# Nanobody design against a biotin carboxyl carrier protein

The target is the biotin carboxyl carrier protein of acetyl-CoA carboxylase from Prauserella.

Target sequence: MATIKATMPGVFYRCPSPGAEPYVAEGSDVSEGQTIALIEVMKTFNEVKAEVSGTVTKFLIADGDEVSMGQDIMEVDGA

Starting nanobody, numbered sequentially along the chain: QVQLQESGGGLVQPGGSLRLSCAASGFTASDYAMGWFRQAPGKEREFVAASIANYGKTNYADSVKGRFTISTDNAKNTVYLQMNSLNSGDTAVYYCAAAKNLAGRWDDPESYDYWGQGTQVTVSS

The predicted pose of the binder on its target:
């Protein structure tokens, strides 16, 4: 089991926009390099990329919550 | 078929006010990043204001902060730009823009996928 970590501090979002489906869902597969979330810093929404491949087991952060650099945001199994 | 149609431009005296409208069709405006940009003759398109209505987020260029207000009427699927205390530096064609995917900078025209045709605002000196 591995975790994906925030690459910067900011406000966390799982979706590319408010009305869209999340980039990835719990129980689905994720590939290294795949966009999984956005972190908003100032005027910029930054893509967060998966650093490992596997199955998403759990999101650790809710949409709209703040994250710190290096904070765990997602659990991935089978990596 | 995403479409944006601006209206409400015109000639206004310095110190006056105008309200621009951007009627959106083919998508729900409150789900997108909606931006206003402007372009004066011989200048590059410049950021004015942007919002993501469903996240309650707004941002303004420093030159308009405190004078302009962006808002969204969900029932009419329309984005507004209320412009107060206008001066000659505000003379430009104003464009409405929309971004489906939020990734990128709000103040960068390259982040926006859809554009209206523009509405002229002229502030008489």
């Amino acid at each position: 089991m591995a975790t994906i970590k925030a690459t910067m501090p900011g406000v966390f979002y799982r979706c590319p926009s408010p009305g869209a489906e999340p980039y990835v869902a719990e129980g689905s597969d994720v590939s290294e390099g795949q966009t999984i979330a956005l972190i908003e810093v100032m005027k910029t929404f930054n893509e967060v990329k998966a650093e490992v491949s596997g199955t998403v087991t759990k999101f650790l952060i809710a949409d709209g919550d703040e994250v710190s650099m290096g904070q765990d945001i997602m659990e991935v199994d089978g990596a | 078929q995403v479409q944006l149609q601006e209206s409400g431009g015109g000639l206004v005296q310095p110190g006056g006010s105008l309200r621009l409208s951007c009627a959106a069709s083919g998508f729900t405006a409150s789900d997108y990043a909606m931006g206003w940009f402007r372009q004066a003759p011989g200048k590059e398109r410049e950021f004015v204001a942007a919002s993501i209505a469903n996240y309650g987020k707004t941002n303004y260029a420093d030159s308009v902060k405190g004078r302009f207000t962006i808002s969204t009427d969900n029932a009419k699927n329309t984005v507004y730009l209320q412009m107060n205390s206008l001066n000659s530096g505000d003379t430009a064609v104003y464009y409405c823009a929309a971004a489906k995917n939020l990734a990128g900078r709000w103040d960068d025209p390259e982040s926006y996928d859809y554009w209206g045709q523009g509405t002229q605002v002229t502030v008489s000196s």

All structures and binding changes here are computational predictions rather than measurements.

## Step 1: W106L

Q: The binder's Trp106, in CDR3, lies against target Lys43 and shares a backbone hydrogen bond with it. What is your verdict on leucine here: a help, a hindrance, or neither?

A: A predicted help, so W106L enters the running best. Leu106 keeps both interactions and also reaches target Phe45. The binder's framework Phe47 now meets Lys43, while its Asp107 loses a salt bridge to that lysine. The smaller hydrophobic side chain probably lets these surfaces fit more snugly.

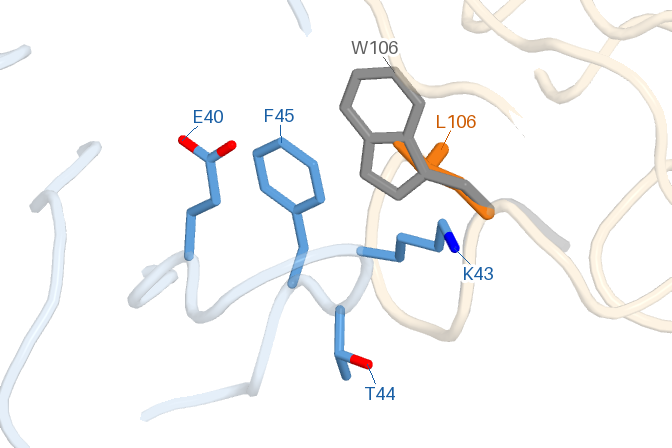
W106L near target Lys43 and Phe45, with the old side chain in gray, the new one in orange and target residues in blue. Each close-up shows one of several predicted models, with close polar atoms joined by dashes; the text counts only contacts that most of the models share.

## Step 2: L102F

Q: Leu102, in the binder's CDR3, touches target Pro16, Ser17 and Phe45, and its backbone hydrogen-bonds to that of Pro16. Would phenylalanine likely compromise the hold?

A: Yes, severely, in the prediction, and Leu102 stays. No reliable bound arrangement emerges. The ring is hydrophobic, but it may be too bulky and rigid for the space leucine fills.

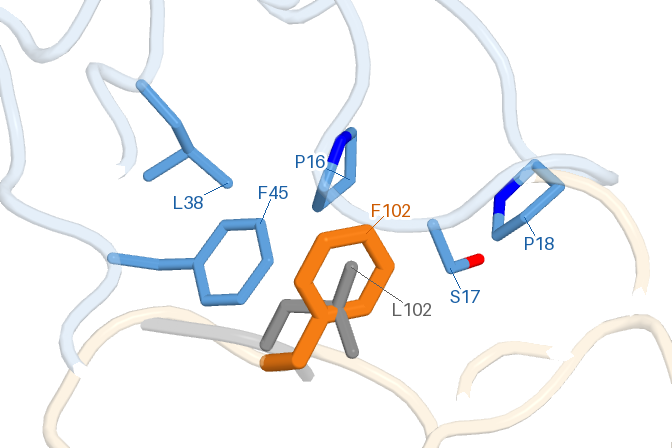
L102F with target Pro16, Ser17, Leu38 and Phe45.

## Step 3: N54R

Q: The binder's Asn54, in CDR2, rests against target Pro18. Which tag suits the arginine variant: better, worse or tie?

A: A predicted tie, so the running best keeps Asn54. Arginine still contacts Pro18, and elsewhere binder Lys100 gains a backbone hydrogen bond with target Ser17. Proline offers the new charge no partner, which may explain the lack of benefit.

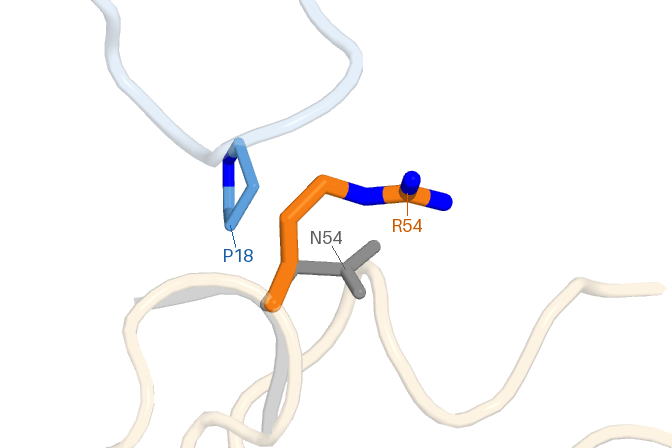
N54R beside target Pro18.

## Step 4: I52E, N101G, L106Q, D107P

Q: In the binder, CDR2's Ile52 contacts target Pro18 and Phe45. In CDR3, Asn101 grazes target Pro16 and Tyr23, Leu106 meets Lys43 and Phe45, and Asp107 meets Lys43. Do these replacements help, hinder, or do neither?

A: They are a large predicted hindrance and are dropped. The model cannot place the binder with confidence. Glutamate may put a charge against nonpolar rings, and glycine and proline may disturb CDR3's shape, but the blame cannot be divided.

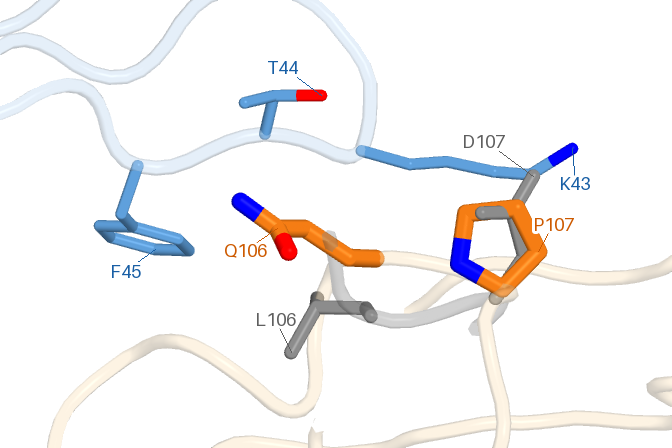
L106Q and D107P laid onto the earlier design's pose, with target Lys43, Thr44 and Phe45.

## Step 5: L102T

Q: Binder Leu102 still sits among target Pro16, Ser17 and Phe45. Is threonine likely to weaken the grip?

A: Yes, the predicted grip is far weaker, and leucine is retained. The complex has no dependable geometry. Threonine is shorter, polar and branched next to the backbone, so it probably covers Phe45 poorly.

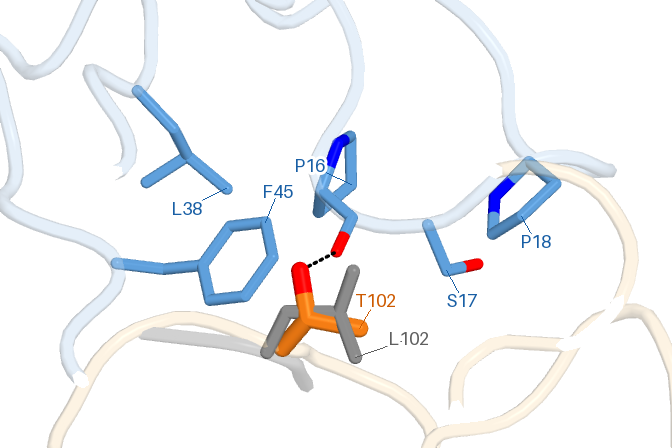
L102T with target Pro16, Ser17, Leu38 and Phe45.

## Step 6: Y55R

Q: The binder's Tyr55, in CDR2, lies against target Tyr13 and Pro18. Does arginine come out better, worse or tied?

A: Far worse in the model, so Tyr55 remains. How this variant would dock is uncertain. A plausible reason is that a flexible, charged chain substitutes badly for a flat ring against the target's tyrosine and proline.

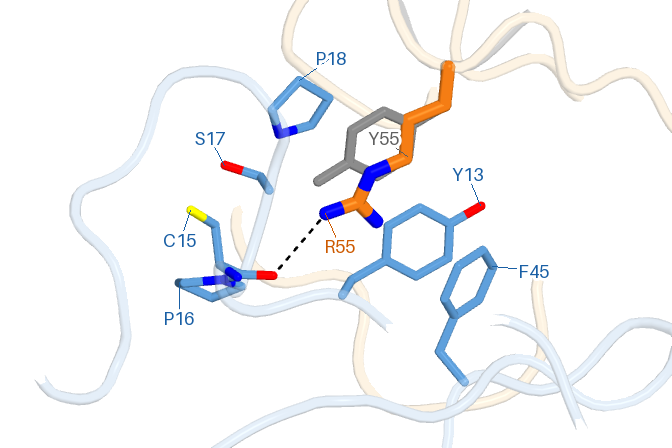
Y55R with target Tyr13, Pro18 and Phe45.

## Step 7: N59Y

Q: Asn59, in the binder's CDR2, contacts target Lys43. How would you judge tyrosine: help, hindrance or neither?

A: A help, by prediction, and N59Y joins W106L in the running best. Tyr59 keeps the Lys43 contact and extends to target Glu40, touching it and forming a hydrogen bond. Tyrosine seems suited to this pair, since its ring can lie along lysine's hydrocarbon stem while its hydroxyl reaches the carboxylate.

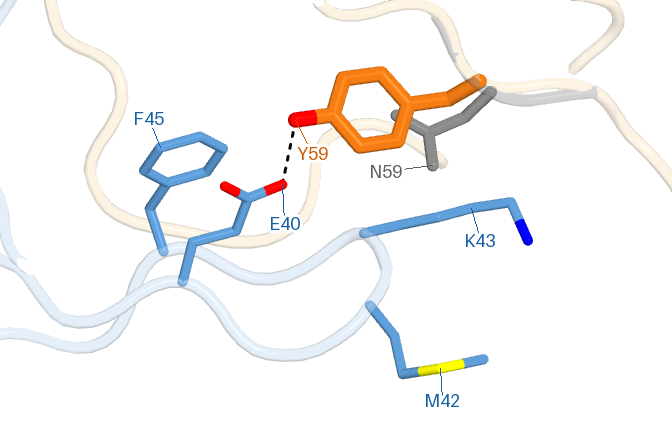
N59Y with target Glu40, Met42, Lys43 and Phe45.

## Step 8: Y32H

Q: The binder's Tyr32, in CDR1, has no consistent contact with the target. Would histidine compromise the hold?

A: Unlikely; the predicted hold stays about the same, and the replacement is not adopted here. His32 only brushes target Pro18, so the position is probably too peripheral to matter much.

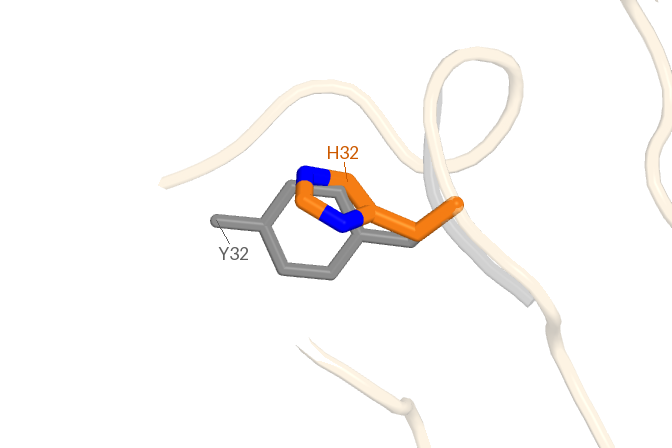
Y32H, with no target residue near enough to be drawn.

## Step 9: Y32H, N54T, K100V, N101W

Q: Binder Tyr32 has no steady partner, and Asn54 touches target Pro18. In CDR3, Lys100 has a backbone hydrogen bond with target Ser17, and Asn101 grazes Pro16. Better, worse or tie for this set?

A: Better, as computed, and all four enter the running best. Trp101 lies against Pro16 and Ser17, Thr54 keeps the Pro18 contact, and His32 and Val100 just skim Ser17. Binder Asp31 gains contact with Pro18 too. A broad indole ring against this proline-rich loop is an appealing explanation, but N101W is never tested alone, so the credit belongs to the set.

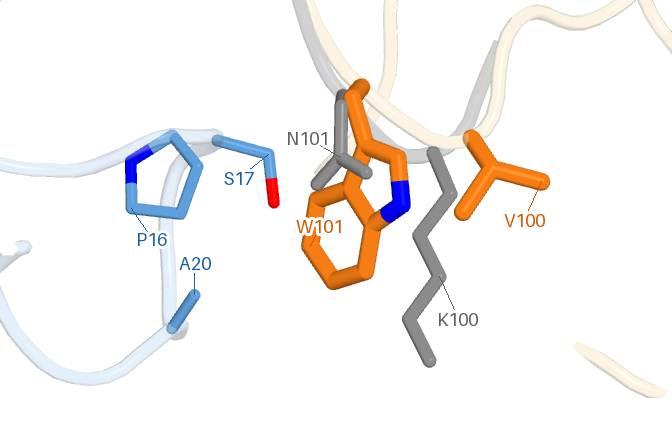
N101W and K100V with target Pro16, Ser17 and Ala20.

## Step 10: D31T, Y59N, L102A, R105F

Q: The binder's Asp31, in CDR1, touches target Pro18, and Tyr59 engages Glu40 and Lys43. Leu102 bonds to Pro16 through its backbone and contacts Ser17 and Phe45, while CDR3's Arg105 meets target Thr44. What is your verdict on replacing all four?

A: A major hindrance in the prediction, and none is kept. No convincing complex forms. Y59N undoes an earlier gain, and alanine probably leaves a gap at 102, though the separate effects are unknown.

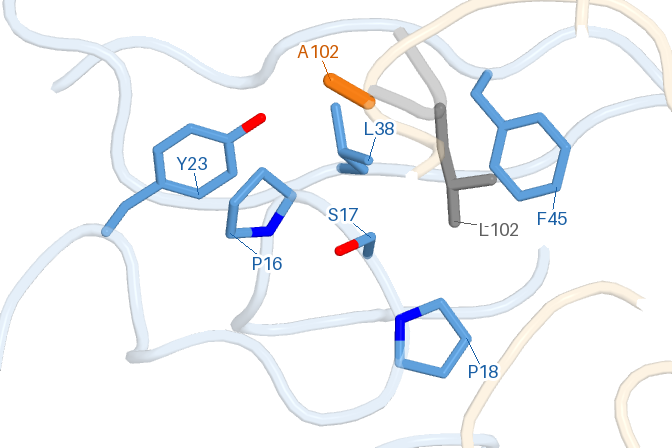
L102A with target Pro16, Ser17, Leu38 and Phe45.

## Step 11: L102I

Q: Binder Leu102 holds its backbone bond to target Pro16 and its contacts with Ser17 and Phe45. Would its isomer, isoleucine, loosen the hold?

A: Yes, the modelled hold is plainly weaker, so leucine stays. Ile102 preserves those interactions and even adds side contacts with target Pro16 and Leu38, so the contacts do not explain the loss. Branching next to the backbone may strain the loop.

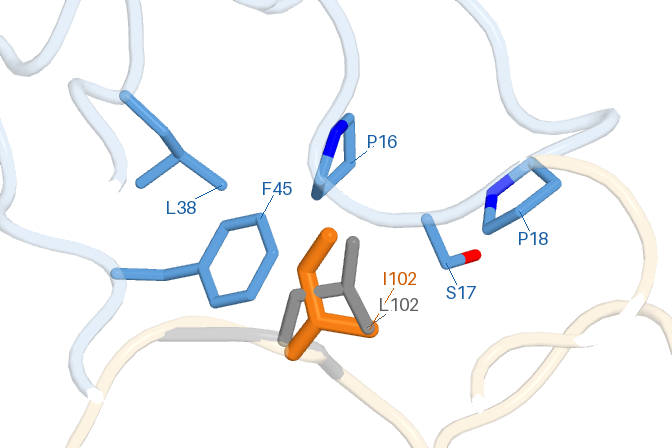
L102I with target Pro16, Ser17, Leu38 and Phe45.

## Step 12: D31S, Y59I, A103V, G104N

Q: Binder Asp31 meets target Pro18, and Tyr59 meets Glu40 and Lys43. In CDR3, Ala103 touches target Glu47, and Gly104 shares a backbone hydrogen bond with Phe45. How would you tag this variant: better, worse or tie?

A: Much worse, the model predicts, and the running best stands. The binder finds no trustworthy position. Isoleucine cannot supply tyrosine's hydrogen bond to Glu40, and larger residues at 103 and 104 may crowd the loop against the target's strand. Any of these could contribute.

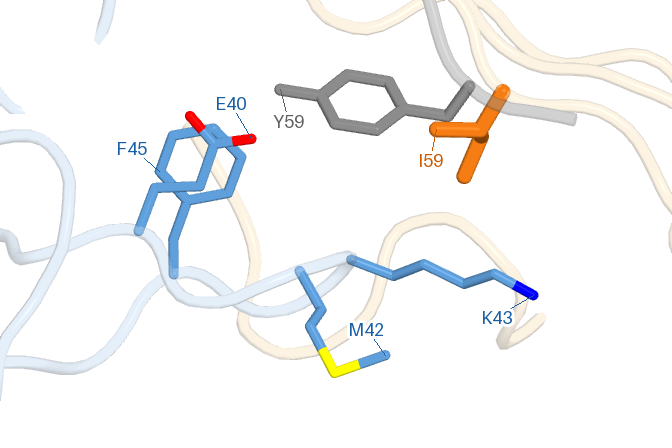
Y59I with target Glu40, Met42, Lys43 and Phe45.

## Step 13: Y55D, L102I, A103D, L106N

Q: The binder's Tyr55 contacts target Tyr13 and Pro18, Leu102 sits by Pro16, Ser17 and Phe45, Ala103 touches Glu47, and Leu106 meets Lys43 and Phe45. Is this combination a help, a hindrance, or neither?

A: A severe predicted hindrance, and it is discarded. The binding mode is left unresolved. L102I is already unfavorable alone, and the other replacements may compound it by making nonpolar contacts polar and bringing an acid toward Glu47.

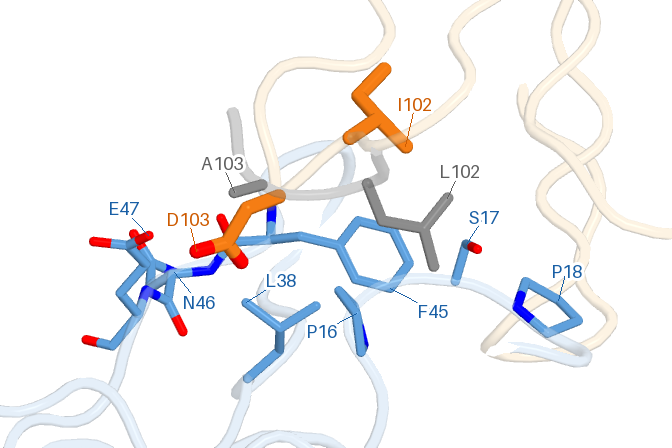
L102I and A103D laid onto the earlier design's pose, with target Pro16, Phe45 and Glu47.

## Step 14: D31S, Y55F, L102F, R105L

Q: Binder Asp31 touches target Pro18, Tyr55 touches Tyr13 and Pro18, Leu102 engages Pro16, Ser17 and Phe45, and Arg105 touches Thr44. Would this set compromise the hold?

A: Yes, predicted binding falls sharply, and nothing carries forward. There is no credible docked structure to inspect. L102F alone has a similar effect in step 2, so this says little about the other replacements.

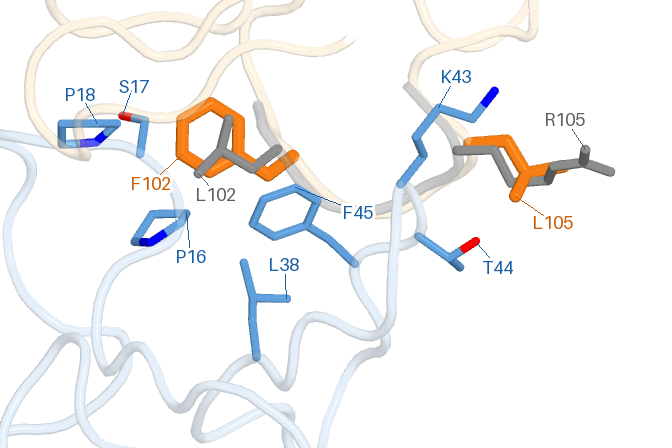
L102F and R105L with target Pro16, Ser17, Thr44 and Phe45.

## Step 15: L102G

Q: Binder Leu102 uses its backbone to bond with target Pro16, and it also contacts Ser17 and Phe45. Is glycine better, worse or a tie?

A: Far worse by prediction, and Leu102 remains. The model settles on no clear placement. Glycine could in principle make the same backbone bond, which suggests that leucine's side chain is needed to fill the space and steady the loop.

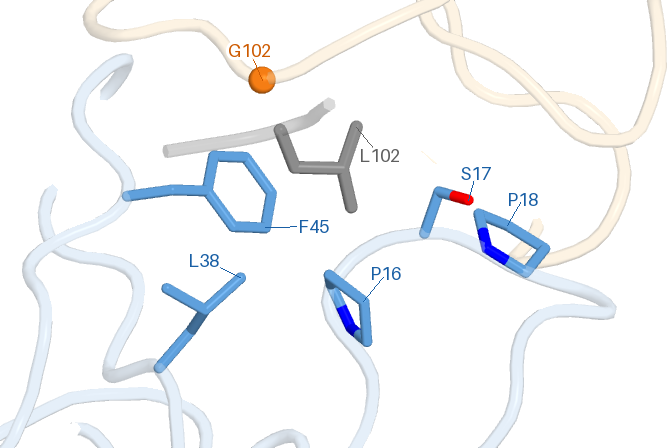
L102G laid onto the earlier design's pose, with target Pro16, Ser17 and Phe45.

## Step 16: Y55W, K57Y, Y59G, A103D

Q: In the binder's CDR2, Tyr55 contacts target Tyr13 and Pro18, Lys57 forms a salt bridge with Glu40, and Tyr59 engages Glu40 and Lys43. Binder Ala103 touches target Glu47. Help, hindrance or neither?

A: A large hindrance, as modelled, so the set is dropped. Trp55 keeps the old contacts and spreads to target Cys15, Ser17 and Phe45. Tyr57 touches Phe45 and hydrogen-bonds to Glu40, but the salt bridge is gone. Gly59 scarcely reaches Lys43, and Asp103 sits close to the like-charged Glu47. Those losses and the repulsion probably outweigh the wider aromatic contact.

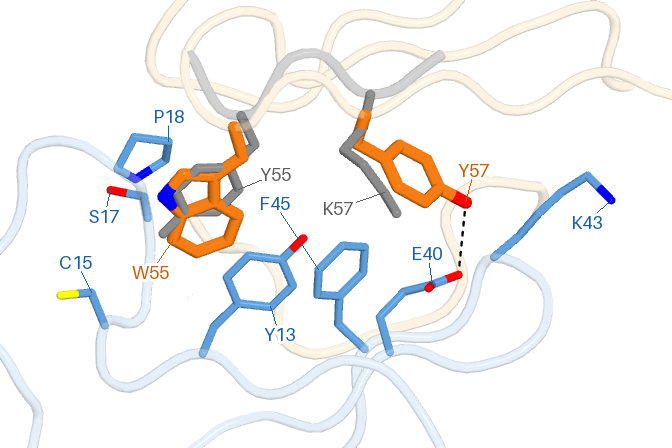
Y55W and K57Y with target Tyr13, Pro18, Glu40 and Phe45.

## Step 17: V100H, W101S, R105T, L106Q

Q: In the binder's CDR3, Val100 skims target Ser17, Trp101 lies against Pro16 and Ser17, Arg105 touches Thr44, and Leu106 meets Lys43 and Phe45. Are these replacements likely to weaken the hold?

A: Yes, the expected hold is weaker, and the running best is unchanged. His100 still skims Ser17, while Ser101 only grazes target Pro16 and Tyr23. Thr105 contacts Lys43 and hydrogen-bonds to Thr44. Gln106 keeps the backbone bond and the Phe45 contact but no longer lies along Lys43.

Elsewhere in the binder, Asp107 regains its salt bridge to Lys43, Phe47 loses contact with that lysine, and Tyr59 loses its bond to Glu40. The new polar interactions apparently fail to repay these losses.

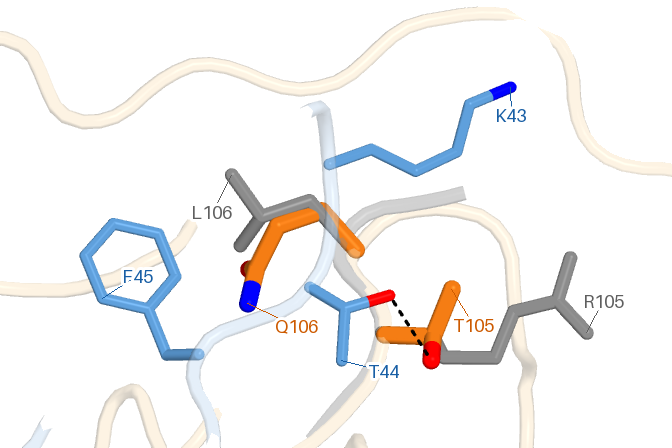
L106Q and R105T with target Lys43, Thr44 and Phe45.

## The resulting design

The best design overall comes from step 9 and carries Y32H, N54T, N59Y, K100V, N101W and L106 in place of the starting tryptophan (W106L). It is predicted to bind far better than the starting nanobody, with a confidently modelled interface.

Final sequence: QVQLQESGGGLVQPGGSLRLSCAASGFTASDHAMGWFRQAPGKEREFVAASIATYGKTYYADSVKGRFTISTDNAKNTVYLQMNSLNSGDTAVYYCAAAVWLAGRLDDPESYDYWGQGTQVTVSS

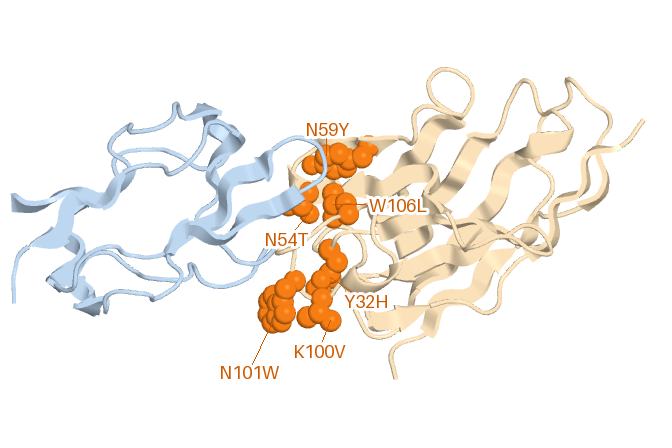
The whole final complex, with the target in pale blue, the binder in pale orange and the side chains that differ from the start as orange spheres.

## What this target wants from a binder

The predictions favor a CDR3 fastened by backbone hydrogen bonds from binder positions 102, 104 and 106 to target Pro16, Phe45 and Lys43. Position 102 wants leucine specifically: larger, smaller and polar replacements fare far worse, and even isoleucine loses ground. At 106, leucine is preferred to tryptophan. Small Ala103 and Gly104 appear worth keeping, although they are changed only in combinations.

Around target Tyr13, Pro16, Pro18 and Phe45, the models favor hydrophobic and aromatic cover from binder Ile52, Tyr55 and probably Trp101. Target Glu40 is served by the positive charge of binder Lys57 and the hydroxyl of Tyr59, whose ring also meets Lys43. Binder positions 32 and 54 look more tolerant.

The predictions argue against charges at 52 or 55, an acid at 103 facing target Glu47, and trading close nonpolar contact for small or polar side chains. They also warn that a variant can touch more of the target and still be predicted to bind less well.